Mutating a minibinder against a helix-turn-helix transcriptional regulator

The target was a helix-turn-helix transcriptional regulator from a Deltaproteobacteria bacterium.

Target sequence: MEPKDFVRAVAGRLRALRDATGLSQRQLAERAGMQICEISRIETLARSPTLHTLSRLAAGLGLRLEDMLNTDEDPKLTVLLGRLRRATPEQQHQALQRVLAEVNRAK

Starting binder sequence: EDPVDEIAELFPELFGEGEPRTMLRIMRFFRENGLIPRRARYYMQYLEEELEEARRSGGRRRERERIAERFIEFLRFYLREWRRA

The two are predicted to dock like this:
């Protein structure tokens, strides 16, 4: 993969992950300690982010840097796994109970 | 922002497609993070084999629906074993 193609893929991934978390650019900027224009410029390919910047953005999304770089994975799956990783075992258990209750009700 | 709500809201969106790759990734997550109960190992191995076959074949809609039901069965088993830990 050419370097510019990967940068383009990462920019698209950032936008997709932000959308999957339900965050605006402003909200992500606040979490990552960045200006909103920096996020906008990265998402529109007006600026190539450093690994440090991507790490800050990933942390702001509740994800790891490697999650940001895994451009072939479904963004909603990535976000789900990040939420599960950050959750306590008790929280994971409670969330899965609710999921199963909803699935049973829909039958 | 409640982590339980965030997980519970997102999880069902991933089941609607019945995508074997998604389910395999979630099962791998459980294994990699030590979340697989000892009593689930046989059932998980069986389900992984079915998901891998469905992934290779592309899977028809009815096949994907059946596999999603088996994945939900795995989650029910996991929750029962969790309470016993």
């Amino acid at each position: 993969m050419e370097p510019k193609d990967f940068v383009r893929a990462v920019a698209g991934r950032l936008r997709a992950l932000r959308d999957a978390t339900g965050l605006s650019q402003r909200q992500l900027a606040e979490r990552a300690g960045m200006q909103i224009c920096e996020i906008s410029r990265i998402e529109t390919l007006a600026r190539s982010p450093t690994l440090h910047t991507l790490s800050r953005l990933a942390a702001g999304l509740g994800l790891r840097l490697e999650d940001m770089l895994n451009t072939d994975e479904d963004p909603k799956l990535t976000v789900l796994l990040g939420r599960l990783r950050r959750a306590t075992p008790e929280q994971q258990h409670q969330a899965l109970q609710r999921v199963l209750a909803e699935v049973n009700r829909a039958k | 922002e409640d982590p339980v709500d965030e997980i519970a809201e997102l999880f069902p969106e991933l089941f609607g497609e019945g995508e074997p790759r998604t389910m395999l990734r979630i099962m791998r997550f459980f294994r990699e993070n030590g979340l697989i109960p000892r009593r689930a190992r046989y059932y998980m191995q069986y389900l992984e084999e079915e998901l891998e076959e469905a992934r290779r074949s592309g899977g028809r809609r009815r096949e994907r629906e059946r596999i999603a039901e088996r994945f939900i069965e795995f989650l029910r088993f996991y929750l029962r074993e969790w309470r016993r830990a």

All structures and binding changes were predicted by computer, and none was measured in the lab.

The first candidate carried Glu6Pro and Ala8Leu in the binder's first helix. Glu6 had held target Arg83 through a salt bridge and a backbone hydrogen bond, and Ala8 had rested against target Arg98. With these mutations, engagement with the target was predicted to be impaired relative to the starting design, which remained the running best. No reliable bound structure emerged. Proline removes the charge and tends to disrupt helices, a plausible cause, though the bulkier leucine may also have mattered.

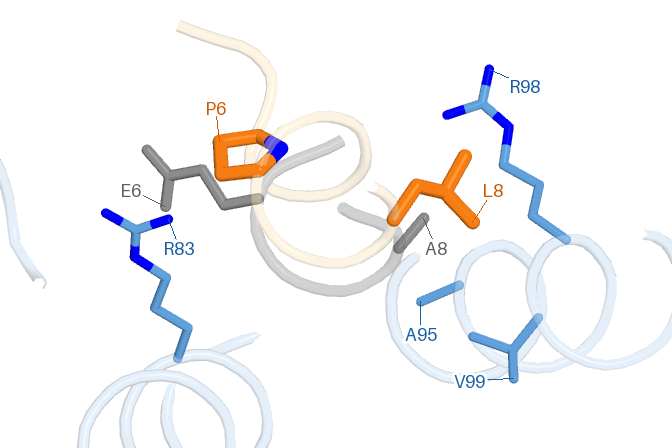
Ala8Leu and Glu6Pro, with old side chains in gray, new ones in orange, and target Arg83, Ala95, Arg98 and Val99 in blue. Here and below, any dashes link polar atoms that lie close in one sampled model; the text counts only contacts that most of the models share.

The next candidate combined Glu6Arg, at the partner of target Arg83, with Ile26Pro in the second helix, where isoleucine had touched target Leu77. In short, binding was likely worse, and both mutations were dropped. The binder could not be placed with confidence. Arginine would face a like charge, and proline could distort the helix, so either might have been responsible.

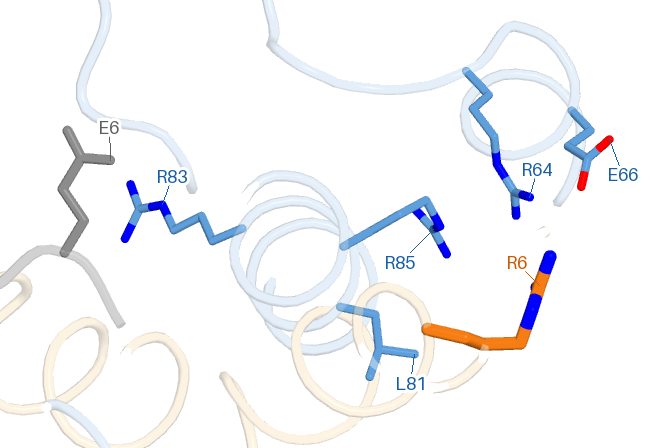
Glu6Arg, laid onto the earlier design's pose, with target Arg64, Glu66, Leu81, Arg83 and Arg85.

Leu14Phe and Arg76His followed. Leu14, in the first helix, had lain against target Lys76, Leu77 and Leu80. Binder Arg76, in the fourth, had touched target Leu100 and hydrogen-bonded to target Asn104. Set against the running best, this candidate was predicted to be a stronger binder, and both mutations were carried forward. Phe14 kept leucine's partners and His76 kept Leu100, while the hydrogen bond disappeared, as did the contact of binder Ile72 with target Val103. The larger phenylalanine may have covered the leucine patch more fully, but neither mutation was tested alone.

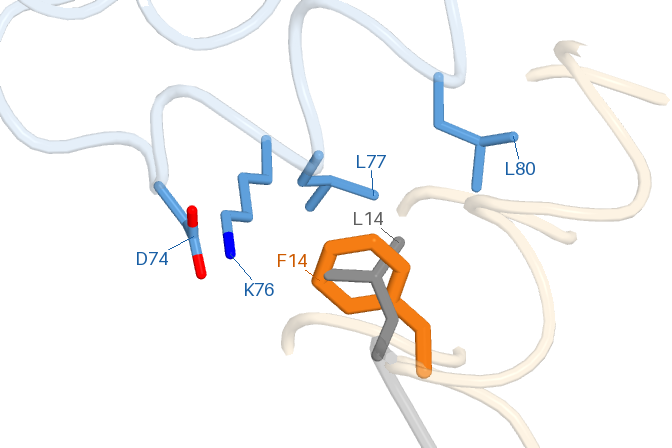
Leu14Phe with target Asp74, Lys76, Leu77 and Leu80.

Tyr78Arg, Trp82Tyr and Arg83Asp altered the end of the binder's fourth helix. Tyr78 had touched target Leu96, Trp82 had covered target Pro89, Glu90 and His93, and binder Arg83 had lacked a consistent partner. This candidate was modelled as a better binder than the running best and replaced it. Arg78 made no lasting contact, Tyr82 retained Pro89 and His93, and Asp83 hydrogen-bonded to His93. Elsewhere, binder Ile7 and Phe30 gained target Leu80 and Leu84, respectively, while some first-helix contacts were lost. A carboxylate is a good hydrogen-bond partner for histidine and may have helped, although the gain belonged to the whole set.

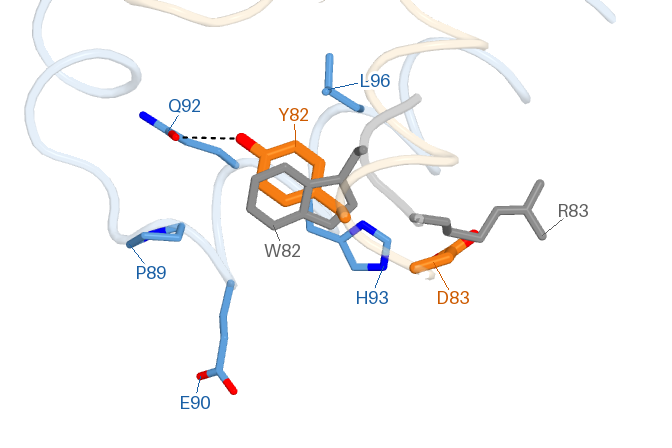
Trp82Tyr and Arg83Asp with target Pro89, Glu90, Gln92, His93 and Leu96.

Another candidate introduced Phe11Trp, Phe14His and Ile26Trp. Phe11 had touched target Val99, Phe14 had spanned target Asp74, Lys76, Leu77 and Leu80, and Ile26 had met Leu77. Taking on these mutations was expected to impair engagement, so they were discarded. Trp11 extended to target Glu102 and Val103, and Trp26 spread over target Leu77, Leu80, Leu81, Leu84 and Val99. However, His14 had no stable partner, and the recently gained contacts of binder Ile7 and Phe30 vanished. The tryptophans may have displaced useful packing, and polar histidine probably suited the leucine patch poorly.

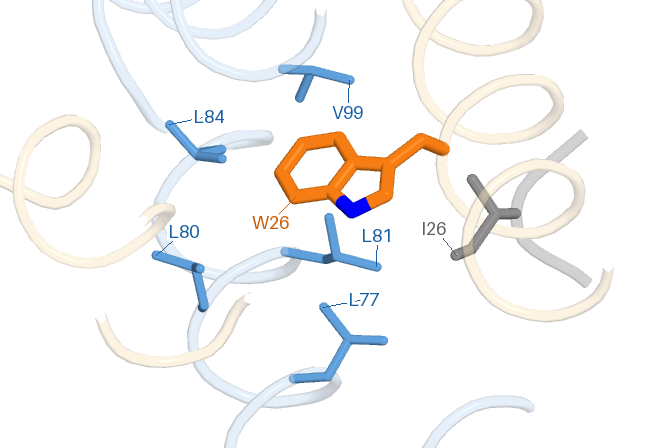
Ile26Trp with target Leu77, Leu80, Leu81, Leu84 and Val99.

Val4Ala and Arg25Lys came next. Val4 had sat among target Gln91, Gln94, Ala95 and Arg98. Arg25, in the second helix, had touched target Leu81 and formed a salt bridge with target Glu73, close to the like charges of target Arg64 and Arg85. The verdict was likely much worse binding, and neither was kept. There was no dependable pose to inspect. Alanine offers less packing surface, and lysine keeps arginine's charge without its reach or hydrogen-bond geometry, so either could have been costly.

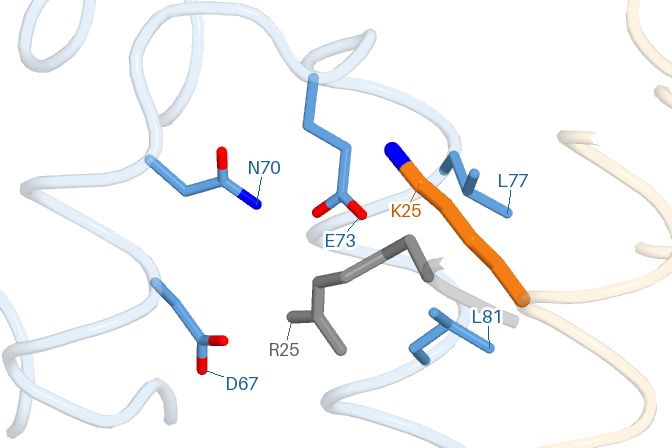
Arg25Lys with target Asp67, Asn70, Glu73, Leu77 and Leu81.

Thr22His was then paired with Leu79Val. Thr22, in the second helix, had grazed target Leu77, while Leu79, in the fourth, had contacted target His93, Gln97 and Leu100. Compared with the running best, this was computed to be a weaker binder and was set aside. His22 found no regular partner and Val79 kept only Leu100, although binder Phe11, Phe15 and Asp83 gained contacts. These scattered changes suggested a shifted binder, without showing which mutation was responsible.

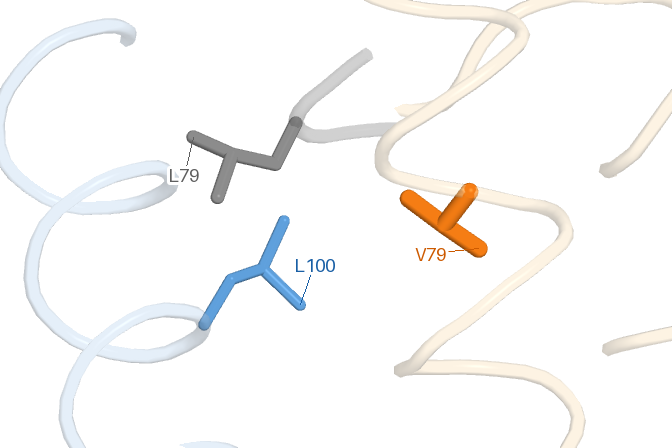
Leu79Val with target Leu100, the old binder laid onto the new pose.

The following candidate carried Asp5Glu and Leu75Ala. Asp5 had formed a salt bridge with target Arg98, and Leu75, in the fourth helix, had leaned on target Leu100. It was predicted to be a far worse binder than the running best, which stood. Glu5 lost the bridge and Ala75 only brushed target Leu100 and Val103, though binder Asp83 gained a hydrogen bond to target Gln97. Losing an ion pair together with hydrophobic packing probably accounted for the drop.

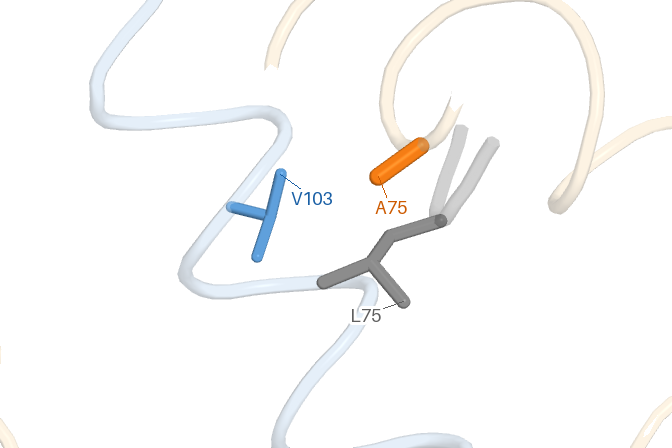
Leu75Ala with target Val103, the old binder laid onto the new pose.

Leu75Ala was also tried with His76Arg, changing neighbours that had both touched target Leu100. With this pair, engagement was expected to be severely impaired, and the running best was unchanged. The model settled on no trustworthy arrangement. Since arginine had made contacts at position 76 in the starting design, suspicion fell on the shortened side chain at 75, shared with the previous candidate but not isolated in either.

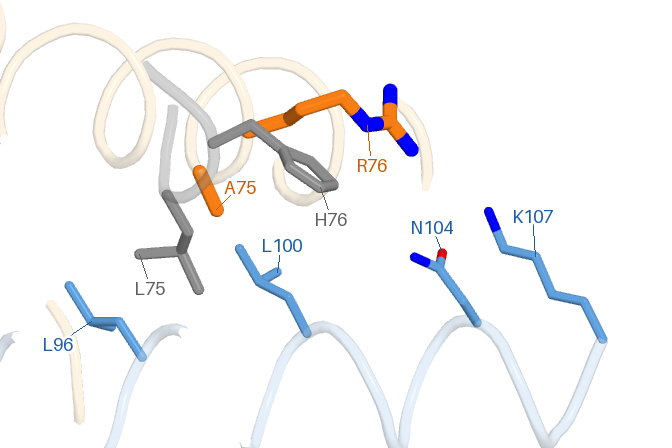
His76Arg and Leu75Ala, laid onto the earlier design's pose, with target Leu96, Leu100, Asn104 and Lys107.

Glu1Met, Phe14Leu and Tyr82Phe were introduced together. The binder's terminal Glu1 had made a backbone hydrogen bond to target Arg83, Phe14 had covered the patch around target Leu77, and Tyr82 had rested on target Pro89 and His93. In brief, binding was likely far worse, and the set was dropped. The bound position was uncertain. Removing the ring at 14 or the hydroxyl at 82 may have mattered, but the terminal mutation could not be excluded.

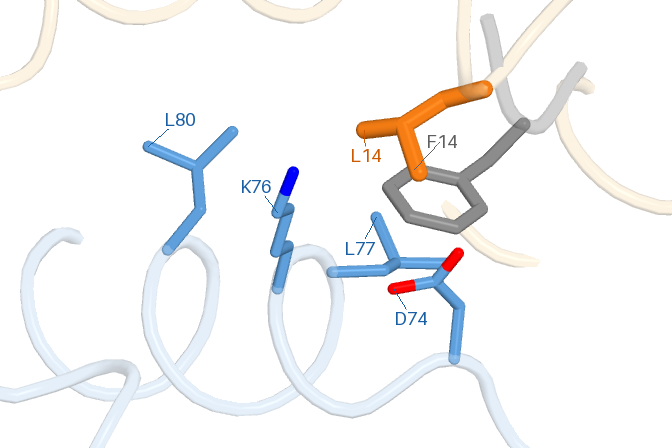
Phe14Leu with target Asp74, Lys76, Leu77 and Leu80.

The next set was Glu6Asp, Leu10Ala and Phe29Met. Glu6 had paired with target Arg83, Leu10 had touched target Leu80, and Phe29, in the second helix, had lain across target Leu81, Leu84 and Arg85. Against the running best, this was modelled as a much weaker binder and was not retained. Its contacts could not be read reliably. Each replacement was smaller, so the binder may have lost both electrostatic reach and hydrophobic coverage.

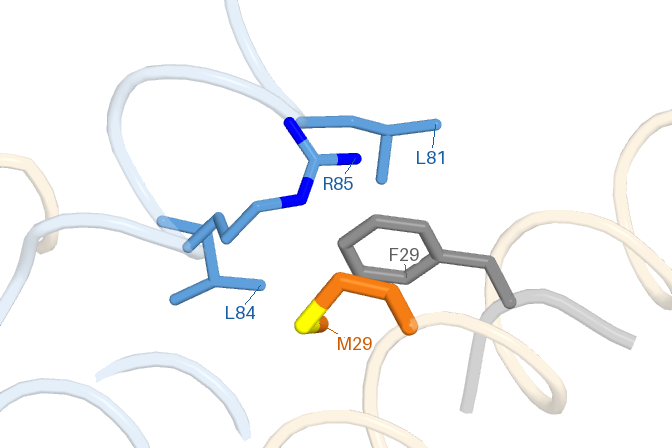
Phe29Met with target Leu81, Leu84 and Arg85.

Asp5Glu and Thr22His were then combined, altering the salt-bridge partner of target Arg98 and the threonine that skimmed target Leu77. The candidate was predicted to be a worse binder than the running best and was discarded. Glu5 scarcely met Arg98, while His22 settled against target Asp74 and Leu77. Binder Leu10, Phe11 and Met23 gained contacts, and Val4 and Phe30 lost some. Glutamate had again failed to keep the bridge, suggesting that length mattered as well as charge at position 5.

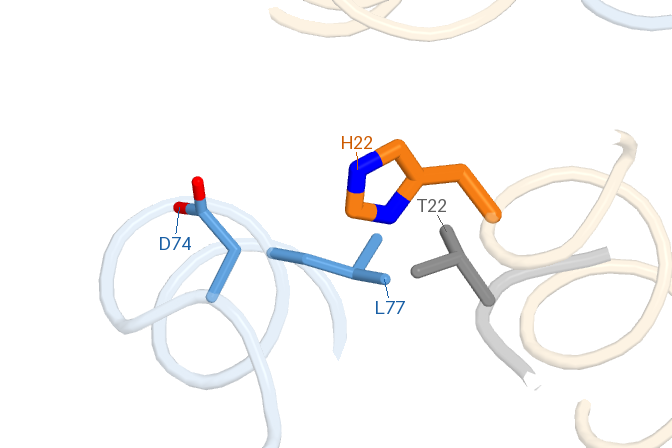
Thr22His with target Asp74 and Leu77, the old binder laid onto the new pose.

Phe14Leu, Tyr82Trp and Asp83Arg each restored a starting residue. Phe14 had occupied the patch around target Leu77, while Tyr82 and Asp83 had both engaged target His93. These reversions were expected to impair engagement greatly and were not adopted. Leu14, Trp82 and binder Arg83 made only glancing contacts, with target Val103, Leu96 and Gln97, respectively. The changed partners suggested that the binder had slipped from its earlier position.

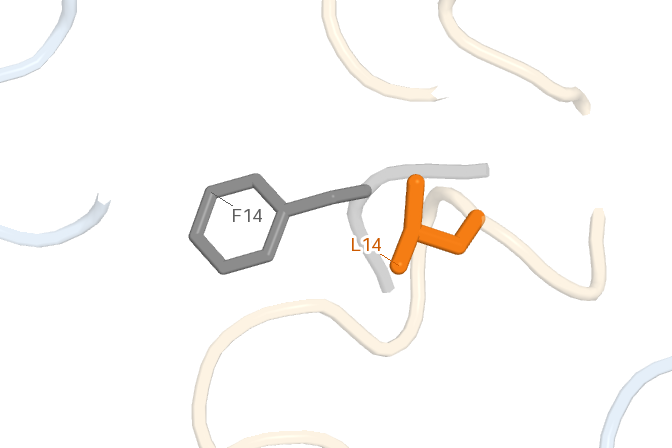
Phe14Leu, with the old binder laid onto the new pose and no target residue near enough to draw.

Another candidate carried Phe14Tyr, Phe29Met and Leu79Ile. Phe14 had covered target Leu77 and Leu80, Phe29 had met target Leu81, Leu84 and Arg85, and Leu79 had touched target His93, Gln97 and Leu100. The short answer was likely much worse binding, leaving the running best in place. No convincing complex was obtained. A hydroxyl near the leucines, the missing ring at 29 and altered branching at 79 were all possible causes.

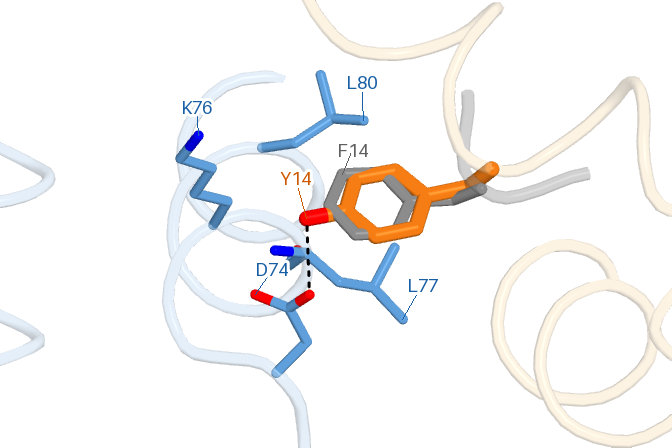
Phe14Tyr with target Asp74, Lys76, Leu77 and Leu80.

Phe14Ile and Tyr82Leu put aliphatic side chains in place of the rings lying on the target's Leu77 patch and on its Pro89 and His93. Set beside the running best, this was computed to be a far weaker binder and was dropped. Its placement was unresolved, but the result fitted the idea that at least one of these sites favored a broad, flat ring.

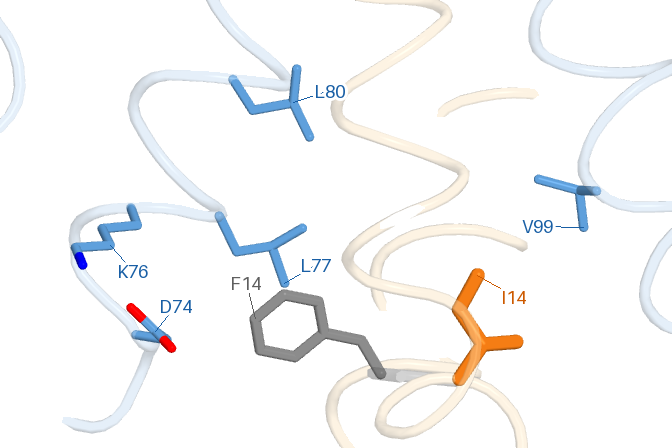
Phe14Ile with target Asp74, Lys76, Leu77, Leu80 and Val99.

Glu69Gln and Tyr82Val both lay in the fourth helix. Glu69 had made no persistent contact, whereas Tyr82 had sat on target Pro89 and His93. This candidate was predicted to be a much worse binder than the running best and was not kept. Neither new residue engaged the target consistently, and binder Val4 lost target Arg98. Valine's inability to replace the ring's packing was the likelier cause, though removing the charge at 69 could have contributed.

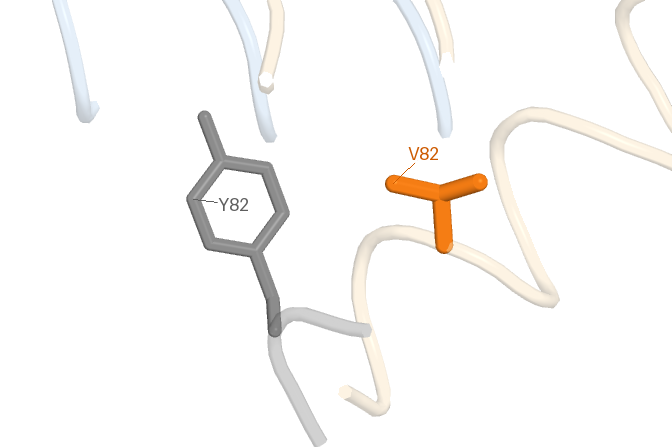
Tyr82Val, with the old binder laid onto the new pose and no target residue near enough to draw.

Tyr42Glu was then paired with Leu79Val. Tyr42, in the third helix, had lacked a stable target partner, and Leu79 had contacted target His93, Gln97 and Leu100. With these mutations, engagement was predicted to be enhanced, and the candidate became the running best. Glu42 likewise had no regular partner, Val79 kept His93 and Gln97 while exchanging Leu100 for target Leu96, and binder Val4 lost target Arg98. The contacts did not clearly explain the gain. Since Leu79Val had fared worse alongside Thr22His, the accompanying mutation evidently mattered.

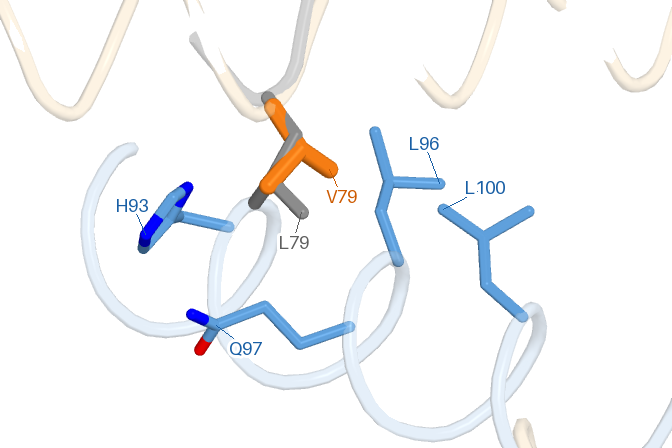
Leu79Val with target His93, Leu96, Gln97 and Leu100.

That candidate was the best overall, carrying Leu14Phe, Tyr42Glu, Arg76His, Tyr78Arg, Leu79Val, Trp82Tyr and Arg83Asp. It was predicted to bind far better than the starting design, with a confidently modelled interface.

Final binder sequence: EDPVDEIAELFPEFFGEGEPRTMLRIMRFFRENGLIPRRAREYMQYLEEELEEARRSGGRRRERERIAERFIEFLHFRVREYDRA

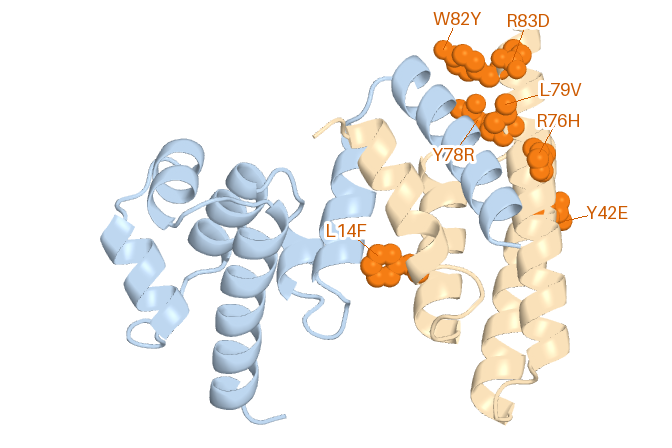
The final complex, with the target in pale blue, the binder in pale orange, and side chains that differ from the start as orange spheres.

Because mutations always came in groups, preferences at single positions remained inferences. The predictions favored hydrophobic coverage of target Leu77, Leu80, Leu81 and Leu84, supplied by binder Ile7, Leu10, Phe14, Ile26, Phe29 and Phe30. Every candidate that replaced Phe14 fared worse. On the binder's fourth helix, they favored Leu75 and His76 against target Leu100, an aliphatic residue at 79, tyrosine at 82 over target Pro89 and His93, and aspartate at 83 bonded to that histidine. In the final model, Tyr82 also hydrogen-bonded to target Glu90.

Around this core, the predictions favored keeping binder Val4 and well-fitted salt bridges: binder Asp5 with target Arg98, binder Glu6 with target Arg83, and binder Arg25 with target Asp67 and Glu73. They disfavored candidates that put proline at 6 or 26, trimmed 4, 10 or 75 to alanine, removed the rings at 14, 29 or 82, placed histidine at 22, or swapped a salt-bridging residue, even for one of the same charge. Extra contacts from bulky side chains did not ensure better predicted binding when existing packing was lost.